# An antibody Fv against a RES family NAD+ phosphorylase

An arginine in a loop near the N-terminus stood out on our target, a RES family NAD+ phosphorylase from Streptomycetaceae. The starting antibody Fv met it with a backbone hydrogen bond, with close packing and with charge pairing, all at once. The structures and outcomes that follow were computed rather than measured, so take them as plausible predictions that remain untested.

The target sequence: MTSSAPRSKKQINRLGETFPKAQIEPAETLFRSHSESNGALYYCTDGSCRFDPPRNMKTEYGCCCTATAPETAVLENLAGAPVISTTWAESHRVSEVTPKTTHGVADLTAPKSVGLWGIGAEIQVGTIRRQTQSWGRAFRKAGFDGVRHRSRRANMSGADCVAFYGRPGEHDDRLQCGEPKPINSHLLREIERTFGVPHFPPVPLFD

The starting Fv: VH: QITLKESGPTLVKPTQTLTLTCTFSGFDEDDVDAKYSWIRQPPGKALEWLASISYEDNKNYNPSLKSRLTVTKDTSKNQVVLTMTNMDPVDTATYYCARYDDALLVYWGQGTLVTVSS VL: DIQMTQSPSSLSTSVGDRVTITCRASQDIDDDLAWYQQKPGKAPKLLIYDATNLLSGVASRFSGSGSGTDFTFTISSLQPEDVATYFCQQLGDVPLTFGQGTKLEIK

HC and LC mark the binder's heavy and light chains, each numbered sequentially. That arginine was target R7, and it paired with HC D33 and HC D101. Other binder acids met target R55, K58, R129, R130, R137 and K141, while HC K35, Y100 and A103 gathered around target N56. Each mutant was made from the running best and compared with it.

## Around the target's R55–E60 stretch

We began with K to M at position 35 of HC, which ranked far higher than the start. In CDR-H1, the lysine had made a salt bridge with target E60 and a hydrogen bond to the backbone of target N56. Methionine gave these up and rested against N56, while LC D31 gained a salt bridge with target R55 and LC D32 packed against that arginine. A flexible, uncharged side chain may have suited this largely positive surface better than another positive charge. This mutant became the running best.

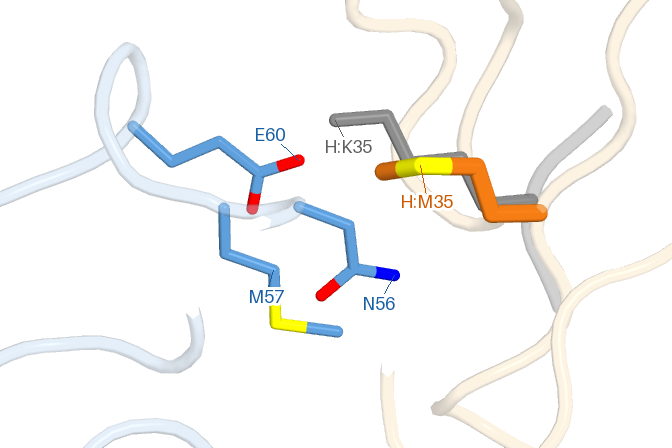
K to M at HC position 35 beside target N56, M57 and E60, with the old side chain in gray, the new one in orange and target residues in blue. In every panel, a dashed line is a polar contact in that particular model; only those that persist from model to model count as bonds in the text.

N to K at position 60 of HC was predicted to diminish binding. The CDR-H2 asparagine had lain against target T59 and hydrogen-bonded to it. Lysine reached to the backbone of target N56 instead, and HC D33 lost its packing on target M57. The new bond apparently did not repay the loss of the shorter side chain's fit, and the asparagine stayed.

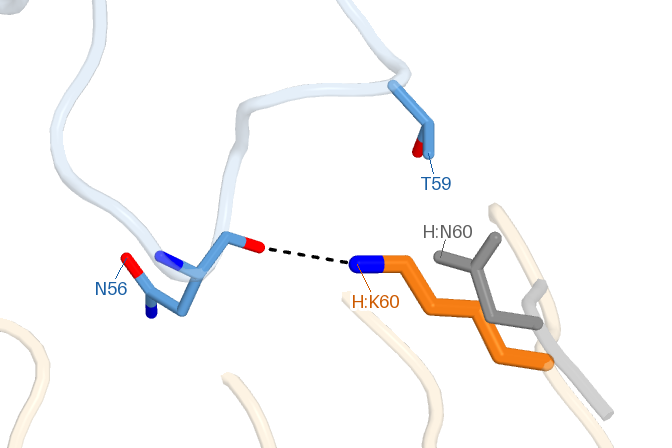
N to K at HC position 60, with target N56 and T59.

The next mutant combined A to S at position 103 of HC with L to Y at position 91 and G to W at position 92 of LC, and it came out ahead in the prediction. Alanine had simply touched target N56. Serine, still small but carrying a hydroxyl, packed against target R55 and N56 and hydrogen-bonded to N56 and the R55 backbone. LC Y91 lay against R55, as leucine had. LC W92 kept the backbone hydrogen bond to target K58 and added packing on target D46, and elsewhere HC D30 gained contact with target S8. No replacement could be credited alone, and all three were carried forward.

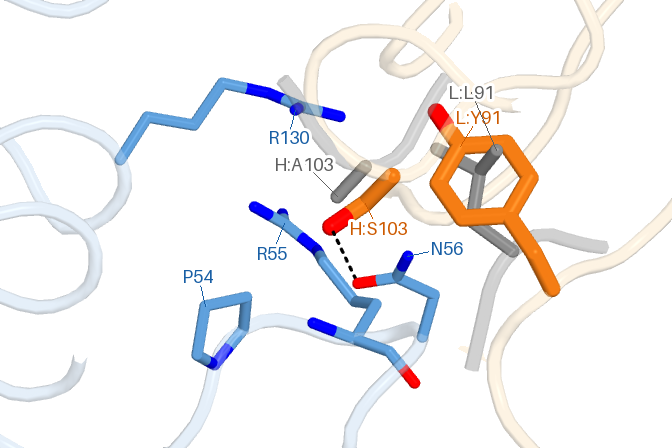
A to S at HC position 103 and L to Y at LC position 91, with target P54, R55, N56 and R130.

## The heavy chain's acids and their neighbors

With D to W at position 30 of HC, predicted binding was greatly reduced. The aspartate had sat against target S8 and K9, its backbone hydrogen-bonded to that of K9. The mutant could not be placed reliably on the target, so its contacts were unknown. A bulky, neutral ring may have been a poor substitute for a small acid beside a lysine.

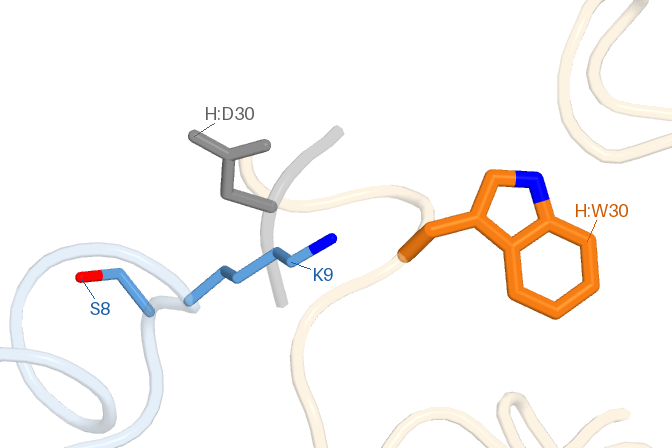
D to W at HC position 30, laid onto the earlier design's pose, with target S8 and K9.

Then came D to N at position 31, D to Y at position 33 and E to Q at position 56, all in HC, and the mutant ranked far lower. HC D31 had paired with target R7, HC D33 with target R7, R137 and K141, and HC E56 with target K141. No dependable binding arrangement emerged. Losing those negative charges probably outweighed any relief of the repulsion between HC E56 and target E60.

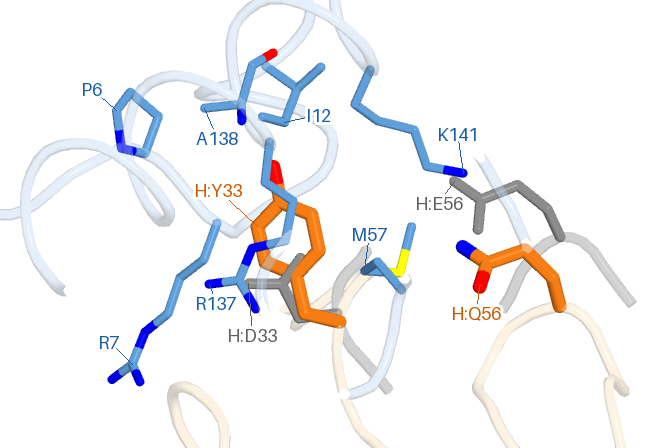
D to Y at HC position 33 and E to Q at HC position 56, with target residues including R7, M57, R137 and K141.

D to F at position 31 and D to Q at position 33 of HC, together with W to D at position 92 of LC, came out far behind in the prediction. The complex was again uncertain. The HC replacements removed acids facing target R7, and the LC replacement put an acid where tryptophan had touched target D46. Lost attraction and new repulsion were both plausible causes.

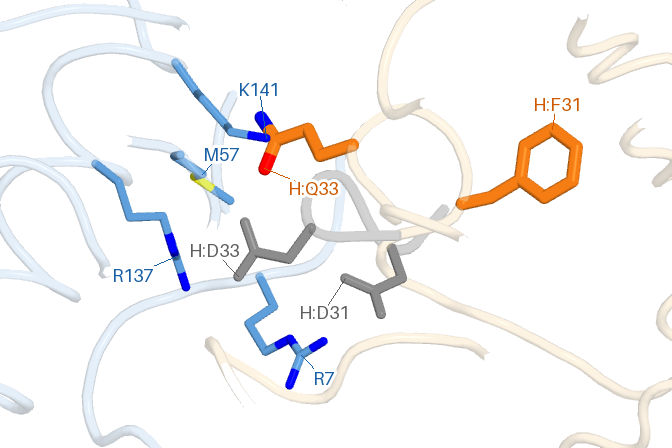
D to F at HC position 31 and D to Q at HC position 33, laid onto the earlier design's pose, with target R7, M57, R137 and K141.

A mutant with N to Y at position 60 and D to E at position 101 of HC, plus L to Q at position 55 of LC, ranked lower. Tyrosine traded the contacts with target T59 for a hydrogen bond to target E60. HC E101 kept the salt bridge to target R7, but neighboring HC D102 lost its own to target R130. LC position 55 had no lasting target contact before or after. Either loss could have mattered, and the one at T59 echoed the earlier lysine mutant.

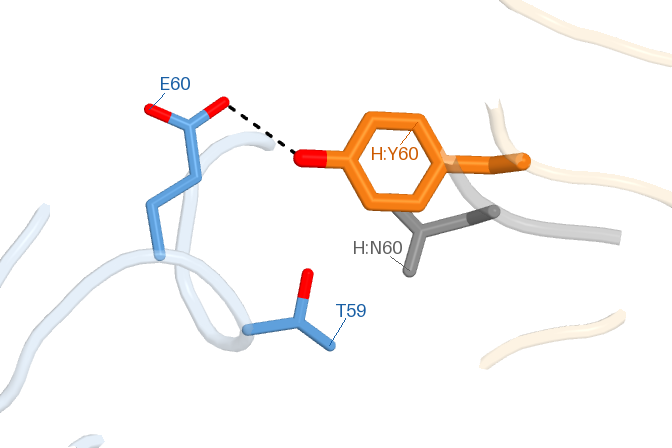
N to Y at HC position 60, with target T59 and E60.

In HC, M to Y at position 35, E to N at position 56 and L to Q at position 104 were together predicted to diminish binding sharply. The methionine had rested on target N56, the glutamate had paired with target K141, and the leucine had only grazed target R130. With no trustworthy structure for the mutant, crowding by the tyrosine and loss of the charge pair remained guesses.

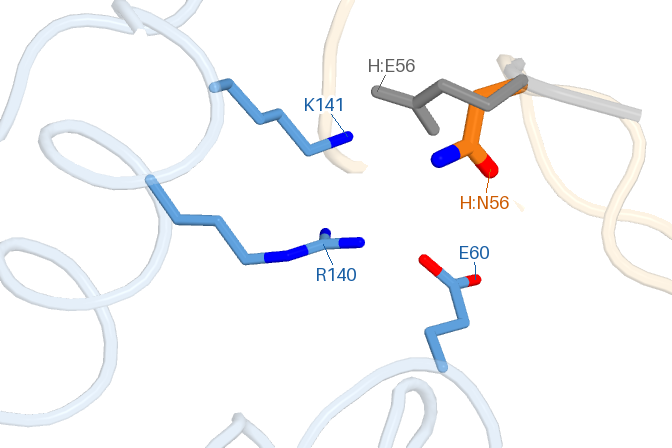
E to N at HC position 56, laid onto the earlier design's pose, with target E60, R140 and K141.

After D to E at position 28 of HC, predicted binding was essentially unchanged. Neither acid held a steady contact with the target, so lengthening the side chain while keeping its charge presumably altered little. The replacement was not carried forward.

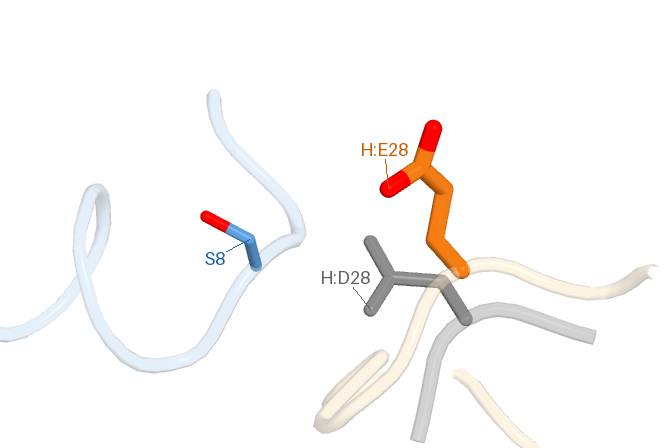
D to E at HC position 28, with target S8.

## Across CDR-H1, CDR-H3 and the light chain

M to D at position 35 and S to A at position 103 of HC, with D to Y at position 32 of LC, ranked far below the running best. No convincing complex was found. Aspartate put a charge where methionine had packed on target N56, alanine lacked the hydroxyl for bonding to that loop, and tyrosine could not replace the salt bridge from LC D32 to target R55. Any of these might have loosened the hold on the loop.

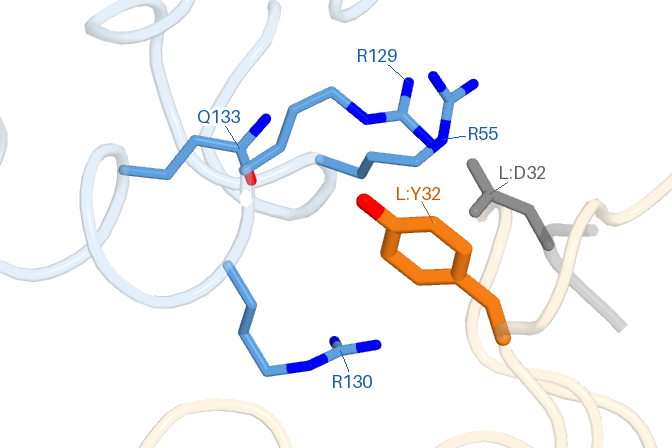
D to Y at LC position 32, with target R55, R129, R130 and Q133.

For Y to W at position 55 and S to P at position 103 of HC, joined by W to G at position 92 of LC, predicted binding was much reduced. HC Y55 had only brushed target K9, whereas HC S103 had bonded to target R55 and N56, and LC W92 had leaned on target D46. The mutant's placement was unresolved. Proline has no hydroxyl and restricts the backbone, and glycine has no side chain to pack, so both were suspects.

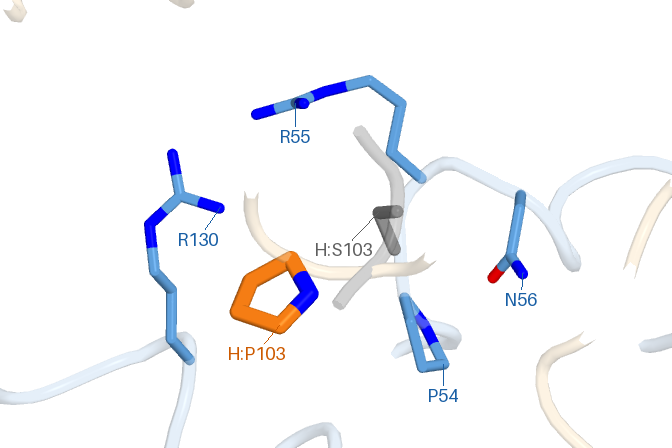
S to P at HC position 103, with target P54, R55, N56 and R130.

V to G at position 32 of HC came out far behind in the prediction. The valine had nestled among target R7, K9, I12 and K141, while its backbone hydrogen-bonded to K141 and to the R7 backbone. The glycine mutant gave no reliable complex. Arginine and lysine have long hydrocarbon stems, and valine probably both filled the space among them and steadied its own loop.

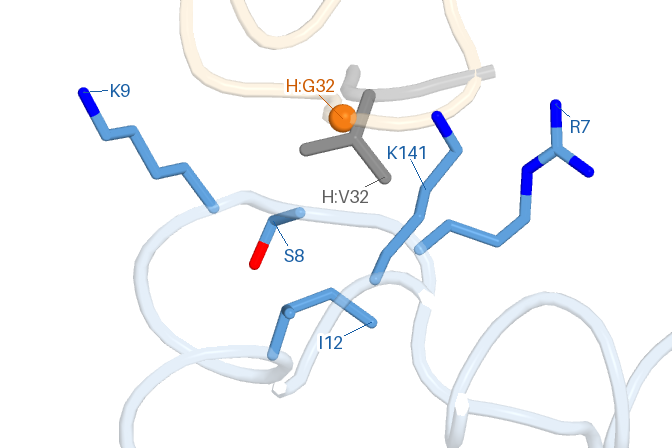
V to G at HC position 32, with target R7, S8, K9, I12 and K141.

Combining M to Y at position 35 and S to P at position 103 of HC with W to G at position 92 of LC gave a mutant that ranked far lower. The original side chains had contacted target N56, R55 and D46, and the new contacts could not be established. Each replacement had already appeared in a low-ranking mutant, but never alone, so their separate effects stayed unknown.

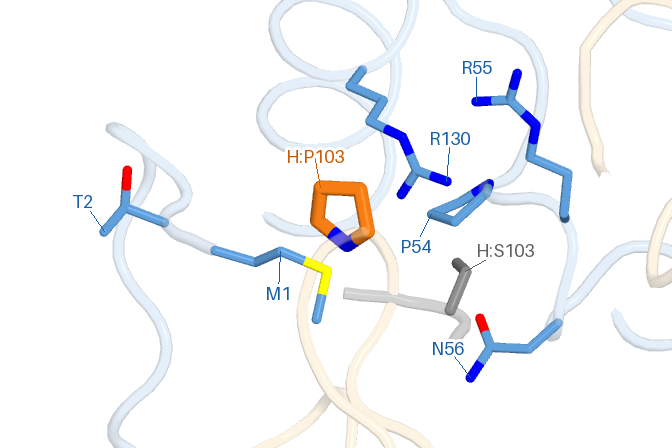
S to P at HC position 103, laid onto the earlier design's pose, with target residues including P54, R55, N56 and R130.

D to L at position 30 of HC, with D to Y at position 32 and D to F at position 50 of LC, was predicted to diminish binding greatly. HC D30 had lain along target S8 and K9, both LC acids had paired with target R55, and LC D50 had also reached target R130. How this mutant would sit was unclear, but its larger, uncharged side chains likely matched the basic surface poorly.

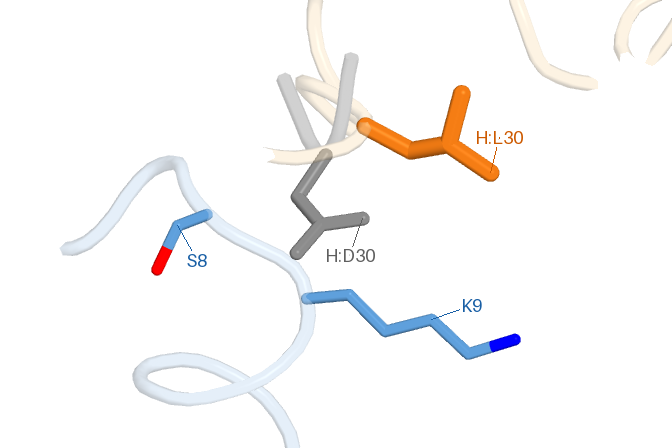
D to L at HC position 30, with target S8 and K9.

D to I at position 102 of HC ranked far lower than the running best. Isoleucine kept the backbone hydrogen bond to target R130 and added packing on target R7 and P54, but the salt bridge to R130 was gone. Next door, HC S103 exchanged its packing on target N56 for a hydrogen bond to that residue's backbone. The added nonpolar contact apparently could not make up for the charge pair.

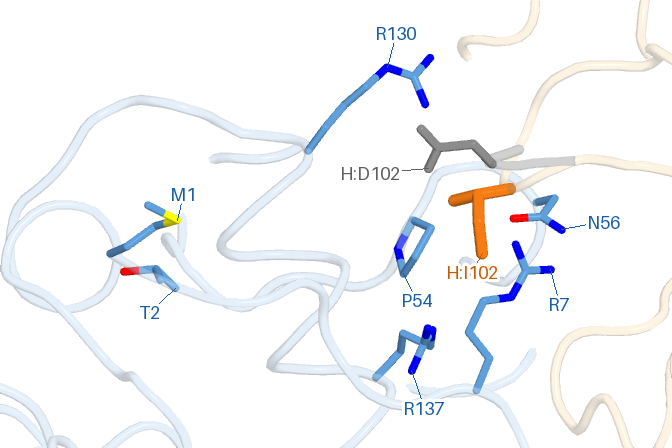
D to I at HC position 102, with target residues including R7, P54, N56 and R130.

## The interface as a whole

The best design overall carried K to M at position 35 and A to S at position 103 of HC, with L to Y at position 91 and G to W at position 92 of LC. It ranked far higher than the start, although its interface was predicted with only moderate confidence.

Its sequence: VH: QITLKESGPTLVKPTQTLTLTCTFSGFDEDDVDAMYSWIRQPPGKALEWLASISYEDNKNYNPSLKSRLTVTKDTSKNQVVLTMTNMDPVDTATYYCARYDDSLLVYWGQGTLVTVSS VL: DIQMTQSPSSLSTSVGDRVTITCRASQDIDDDLAWYQQKPGKAPKLLIYDATNLLSGVASRFSGSGSGTDFTFTISSLQPEDVATYFCQQYWDVPLTFGQGTKLEIK

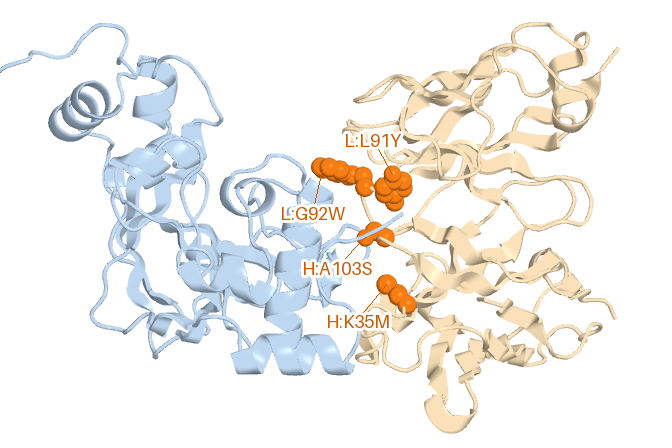
The whole final complex, with the target in pale blue, the binder in pale orange and the side chains that differ from the start as orange spheres.

So what did this target want from a binder? The predictions favored acids facing its basic residues: HC D31, D33 and D101 around target R7, HC D102 at target R130, and LC D31, D32 and D50 around target R55. Single replacements made the clearest case for an acid at HC position 102, a compact nonpolar valine at HC position 32, aspartate over tryptophan at HC position 30, and a short polar asparagine at HC position 60, facing target T59.

Beside target N56, the predictions favored neutral, flexible methionine at HC position 35. A small hydrogen-bonding serine at HC position 103 and aromatic rings at LC positions 91 and 92 were favored as a group. The changes to avoid, as modelled, were trading contacting acids for neutral or bulky side chains, emptying the space filled by HC V32, and placing lysine at HC position 35 or 60. Proline at HC position 103 also looked risky, though it was only tried alongside other replacements.